# Nanobody variants against a Phenylobacterium DUF1488 protein

The target was a DUF1488 domain-containing protein from Phenylobacterium.

Target sequence: MRTFTCFTTDQRYGVPTLSFILAADEERAREIARRELLSAREHTGIELHENGRCIFTEKRSFAS

Starting nanobody, numbered sequentially along the chain: EVQLVESGGGLVQPGGSLTLSCAASGFTFSRRAMAWYRQAPGKKRELVAGINTGGLPGYMDSVKGRFTISRDNAKNSVYLQMNSLRAEDTAVYYCATSPSDGNKLGPYDDILWGQGTLVTVSS

Predicted structure:
Amino acid sequence: MRTFTCFTTDQRYGVPTLSFILAADEERAREIARRELLSAREHTGIELHENGRCIFTEKRSFAS
Amino acid sequence: EVQLVESGGGLVQPGGSLTLSCAASGFTFSRRAMAWYRQAPGKKRELVAGINTGGLPGYMDSVKGRFTISRDNAKNSVYLQMNSLRAEDTAVYYCATSPSDGNKLGPYDDILWGQGTLVTVSS
Repeated sequence: MRTFTCFTTDQRYGVPTLSFILAADEERAREIARRELLSAREHTGIELHENGRCIFTEKRSFAS
Repeated sequence: EVQLVESGGGLVQPGGSLTLSCAASGFTFSRRAMAWYRQAPGKKRELVAGINTGGLPGYMDSVKGRFTISRDNAKNSVYLQMNSLRAEDTAVYYCATSPSDGNKLGPYDDILWGQGTLVTVSS
């Protein structure tokens, strides 16, 4: 099992929140992070980190 | 009532070290993730580090390798060891938790804050 942290940005606030992810590989960790990104309409992006390095980012666009 | 009381702030020279403490009460400490945020004058509050119930830490890049978050469930306390301090670390530091499970801090509107402790890094 590998450990990851996920920083989630929210359009209402200029600072991220934090989730801790335990997953067997990066692909599973990305899946969990994407669920966090999509868990609220206000979430605009995530950064997934392993060992202090950002390994994946995803941003969310809003339709008008 | 949830209470978070930070302590240990002060004036320190660049390159110095300081340990912050946060005493928690009013909730089951061992079942919640804990975090430190900071807010410099005129800036928005930012995440510094977090720790889950199992002791797994996460750090923002700006503090990685310099700061260490830890917790002591027997004392209902979370700590931030700050080493190699820089002027840009000057801020009010806040202890934080949320009612989520032990692997998440947030959603942001649910975060509960302490009063803060001031750290000033200046020569």

All structures and changes in binding were computed, not measured.

## 1. G58M

The first mutant put methionine at G58 in CDR2, whose contacts were unknown because the starting nanobody could not be placed reliably. Predicted binding was about the same, and the parent stayed. M58 lay against target T5, F7 and F20, without evident benefit.

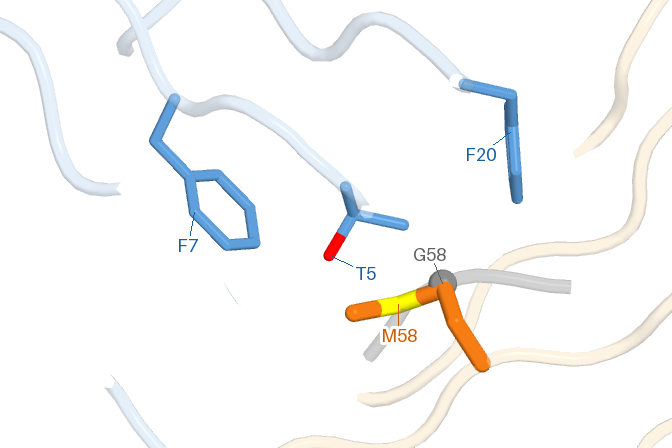
G58M beside target T5, F7 and F20, with the old residue gray, the new one orange and the target blue. Dashes in these pictures mark polar contacts in a single prediction; the description keeps to bonds found in a majority of the models.

## 2. L56I and G58A

Both substitutions fell in CDR2, again with no known contacts beforehand. The mutant was predicted to bind better and became the parent. I56 touched target T3, and A58 met T5, L18 and F20. Added nonpolar packing probably helped, though neither substitution was tested alone.

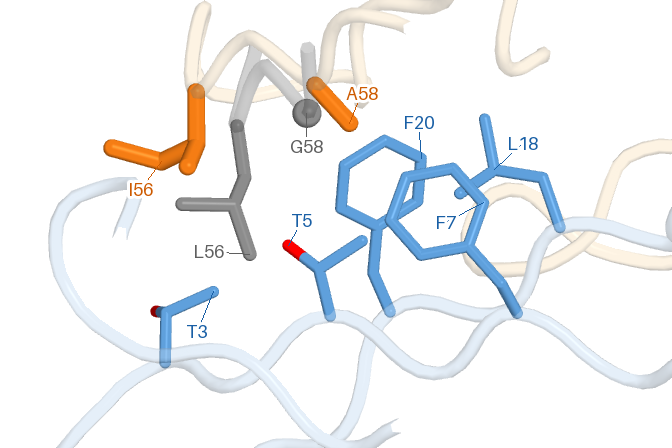
G58A and L56I with target T3, T5, F7, L18 and F20.

## 3. A58V

Valine replaced the alanine facing target T5, L18 and F20. This was predicted to stabilize the complex and was carried forward. V58 kept those partners and added F7, suggesting that its branched side chain filled this largely hydrophobic patch better. In the framework, Y37 gained target V15 while M60 lost target P16.

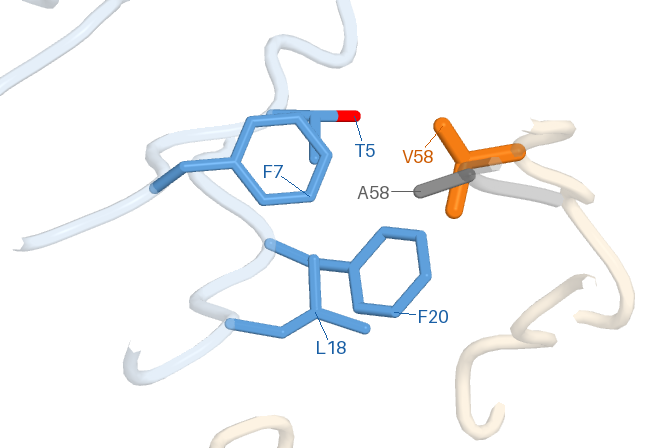
A58V among target T5, F7, L18 and F20.

## 4. N103Y, K104T and D109W

In CDR3, N103 had packed against target F20 and shared a backbone hydrogen bond with it. K104 had touched target T17 and formed a salt bridge with E36, while D109 rested on target Y13. Predicted binding was far worse, with no dependable pose. Threonine cannot form that salt bridge, but either new aromatic ring might also have interfered.

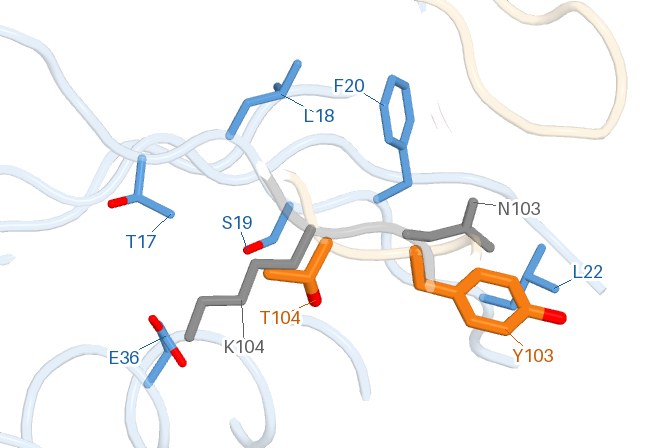
N103Y and K104T near target T17, L18, S19, F20, L22 and E36.

## 5. N52T, L105I and P107Y

N52 in CDR2 had contacted target F20. In CDR3, L105 had shared a backbone hydrogen bond with target L18, and P107 had grazed target D10, R12, Y13 and T17. Together the substitutions were predicted to destabilize the complex greatly. No reliable structure emerged, so the loss of proline's backbone restraint was only one possible cause.

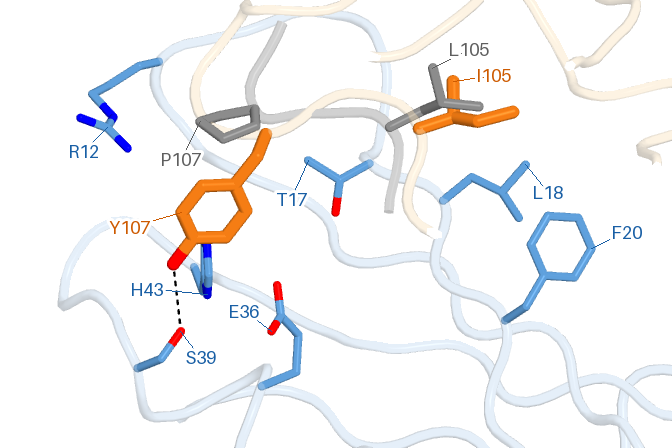
P107Y and L105I with target residues including R12, T17, L18 and H43.

## 6. N52S, K104R and L105I

The parent's N52 touched target F20, its K104 engaged T17 and E36, and its L105 bonded to the L18 backbone. This mutant was predicted to bind better and took over as parent. S52 and R104 preserved their contacts, salt bridge included, while I105 kept the hydrogen bond and added packing against L18. That packing may have helped, but the individual contributions could not be separated.

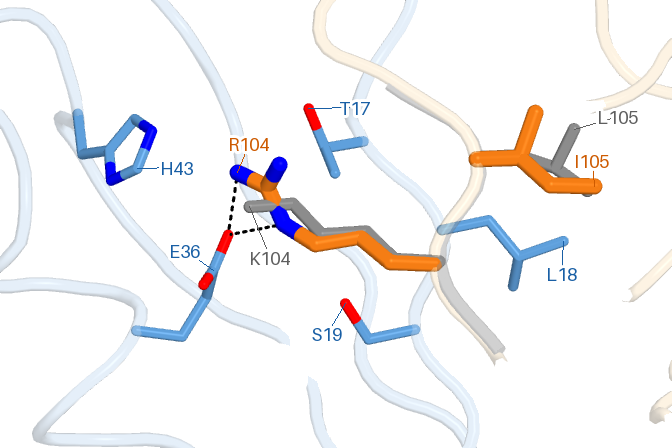
K104R and L105I with target T17, L18, S19, E36 and H43.

## 7. I51L and Y108V

I51 in CDR2 had only brushed target F20, whereas Y108 in CDR3 lay against target Y13 and V15. The pair was predicted to bind worse. L51 remained marginal and V108 reached both partners, though valine probably covered them less fully than the ring had.

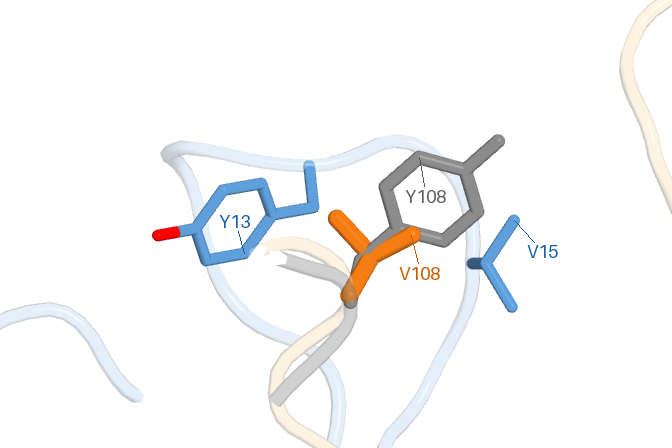
Y108V beside target Y13 and V15.

## 8. I51W and Y108Q

Tryptophan replaced I51, at the edge of target F20, and glutamine replaced Y108, on target Y13 and V15. Modelled binding became much worse. W51 still only skimmed F20, while Q108 gave up the packing for a hydrogen bond to target H43.

The pose shifted: binder V58 lost target T5 and F7, and binder Y37 lost V15. New contacts from binder K64, P107 and W113 to the target's N51 backbone, T17 and V15, respectively, apparently did not compensate.

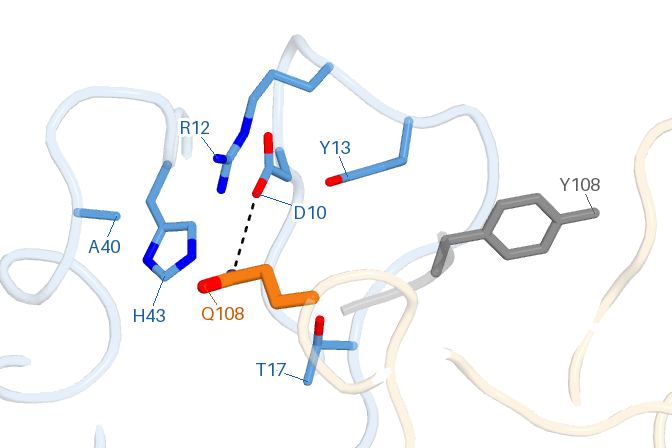
Y108Q near target D10, R12, Y13, T17, A40 and H43, with the parent laid onto the new pose.

## 9. I105V

This substitution took one carbon from I105, which held target L18 through packing and a backbone hydrogen bond. It was predicted to destabilize the complex. V105 retained both interactions, but binder P107 lost its packing on target Y13. The shorter side chain may have seated the loop less snugly.

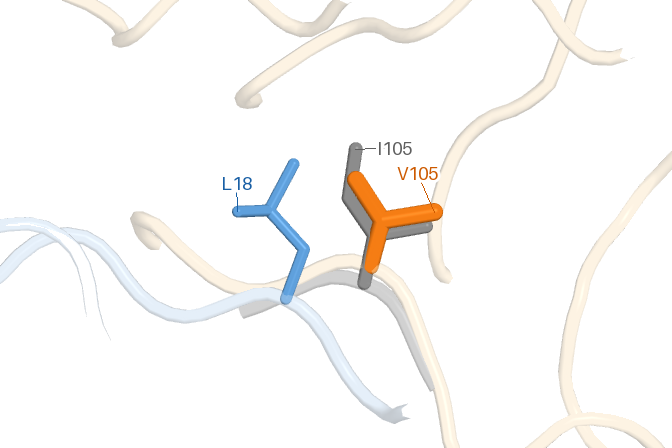
I105V next to target L18.

## 10. I51L, I105T and P107I

Beforehand, I51 grazed target F20, I105 engaged L18, and P107 rested on Y13. The mutant was predicted to bind far worse and could not be placed with confidence. A polar threonine beside L18 or the missing proline could have contributed.

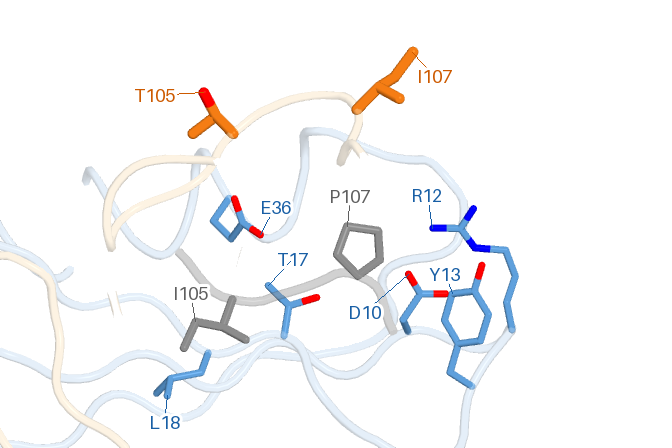
P107I and I105T laid onto the parent's pose, near target D10, R12, Y13, T17, L18 and E36.

## 11. P107G

Here P107, which packed against target Y13, was changed alone. Glycine was predicted to destabilize the complex severely. It made only glancing contact with target Y13 and T17, while binder Y108 lost its packing on V15 and D109 its packing on Y13. Proline had probably held these neighbours in position.

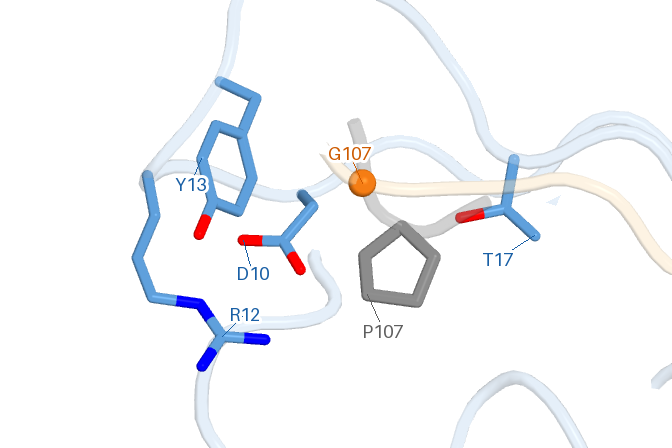
P107G with target D10, R12, Y13 and T17.

## 12. S52N, I56M and N103L

S52 and N103 had both contacted target F20, the latter also through its backbone, and I56 had touched target T3. The combination was predicted to bind much worse. Without a trustworthy pose, contacts could not explain why.

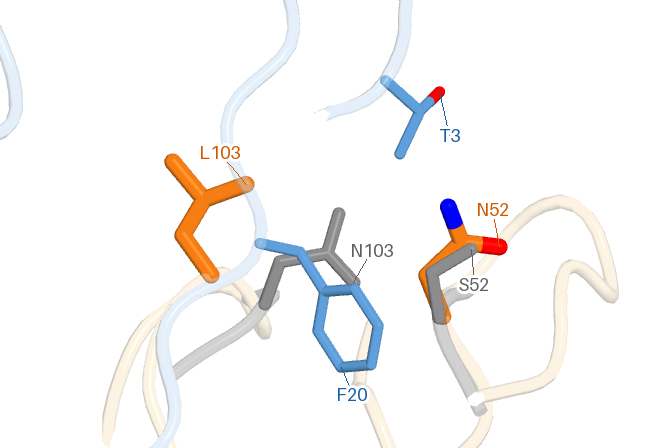
N103L and S52N with target T3 and F20.

## 13. Y108V

Valine again replaced the tyrosine on target Y13 and V15, now with I51 unchanged. Predicted binding was worse. V108 kept Y13 but lost V15, suggesting that side-chain reach mattered and that this substitution could have accounted for mutant 7.

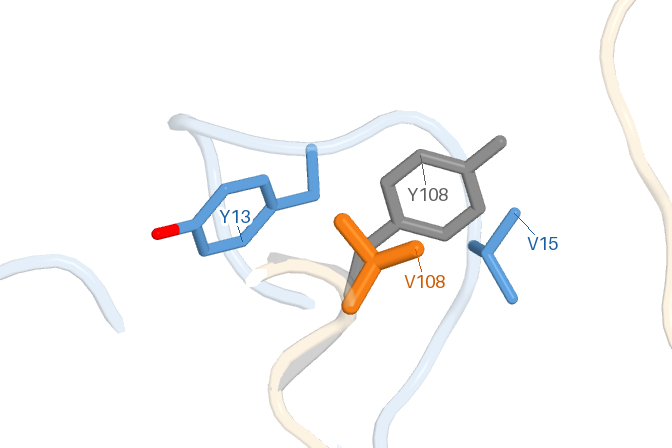
Y108V alone, with target Y13 and V15.

## 14. S52N, V58A and D109E

S52 had touched target F20, V58 had covered T5, F7, L18 and F20, and D109 had both packed against and hydrogen-bonded to Y13. A large destabilization was predicted. N52 kept F20, but A58 lost F7 and E109 retained only the hydrogen bond.

Binder A33, L47 and R104 also lost target F20, L18 and T17, respectively, and binder D61 approached the like-charged target E47. The damage seemed to be spread across the interface.

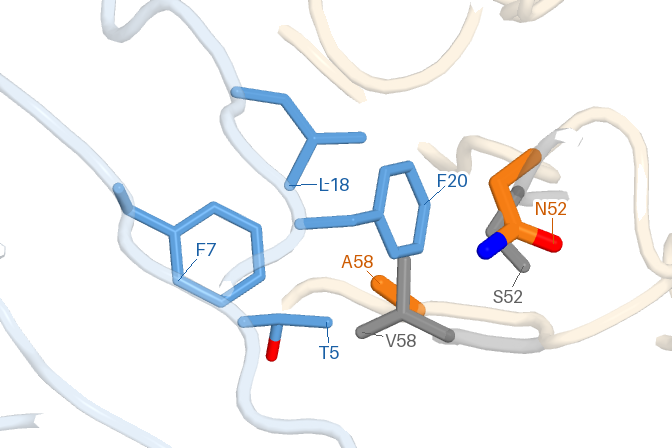
V58A and S52N among target T5, F7, L18 and F20.

## 15. S52F

Phenylalanine replaced the small serine against target F20. The mutant was predicted to bind far worse. F52 reached target L18, S19 and F20, and binder I56 gained F20, but binder A33 and V58 both lost it. The ring probably displaced packing that was worth more than its own.

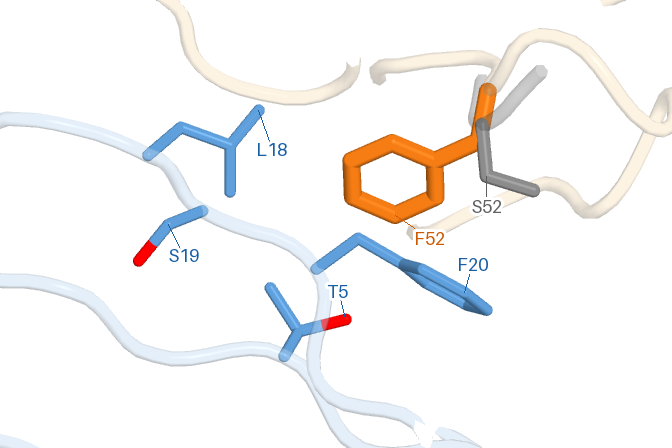
S52F with target T5, L18, S19 and F20.

## 16. N103G and G106T

N103 had packed against and hydrogen-bonded to target F20, while G106 lightly touched target T17. These CDR3 substitutions were predicted to destabilize the complex strongly. G103 kept only the backbone bond, and T106 stayed peripheral. Lost packing or altered loop flexibility at either position could have been responsible.

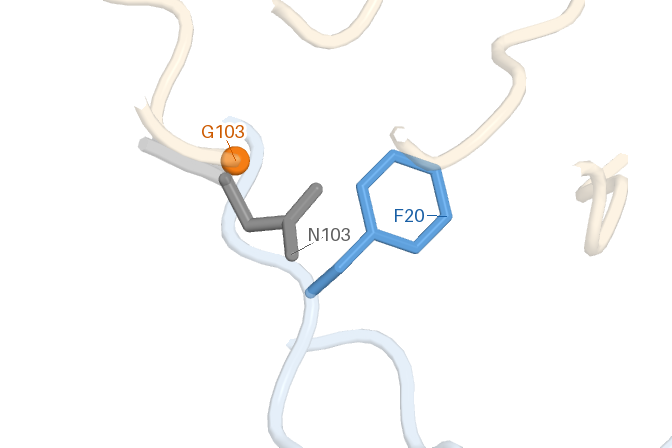
N103G beside target F20.

## 17. V58I and Y108L

V58 had sat on target T5, F7, L18 and F20, and Y108 on target Y13 and V15. The mutant was predicted to bind worse. Both new residues kept those partners, but framework L47 lost target L18. Crowding by isoleucine and loss of the aromatic ring were both plausible causes.

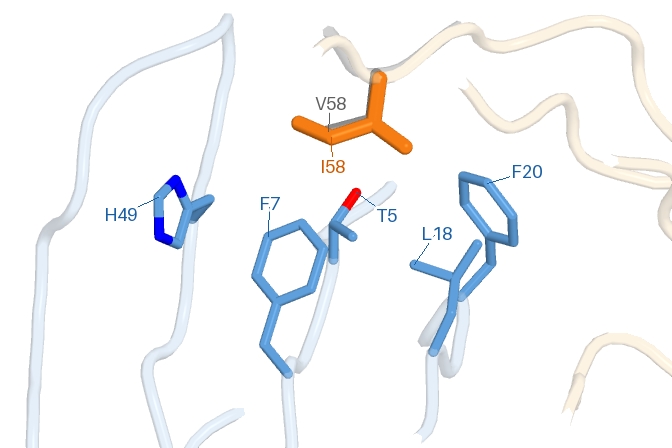
V58I among target T5, F7, L18, F20 and H49.

## What the predictions favored

The best design was mutant 6, carrying N52S, L56I, G58V, K104R and L105I relative to the start. It was predicted to bind far better than the starting nanobody, with moderate confidence in its interface.

Final sequence: EVQLVESGGGLVQPGGSLTLSCAASGFTFSRRAMAWYRQAPGKKRELVAGISTGGIPVYMDSVKGRFTISRDNAKNSVYLQMNSLRAEDTAVYYCATSPSDGNRIGPYDDILWGQGTLVTVSS

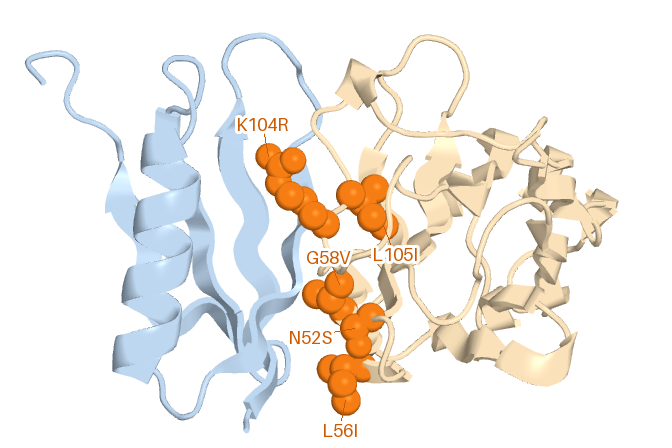
The final complex, with the target pale blue, the binder pale orange and side chains that differ from the start as orange spheres.

Around target F7, L18 and F20, the predictions favored compact packing: valine at binder position 58 and a small residue such as serine at 52. Binder A33, L47 and M60 shared this patch, and I56 touched target T3. Framework Y37 met target V15, and K64 hydrogen-bonded to the backbone of target G52.

In CDR3, they favored N103 and I105, each combining packing with a backbone hydrogen bond to the target strand at F20 and L18, respectively, plus a positive residue at 104 opposite target E36. Target Y13 was best served by rigid P107, hydrogen-bonding D109 and aromatic Y108, which also covered V15. The clearest things to avoid were a bulky ring at 52, glycine at 107, and shortening the side chain at 105 or 108.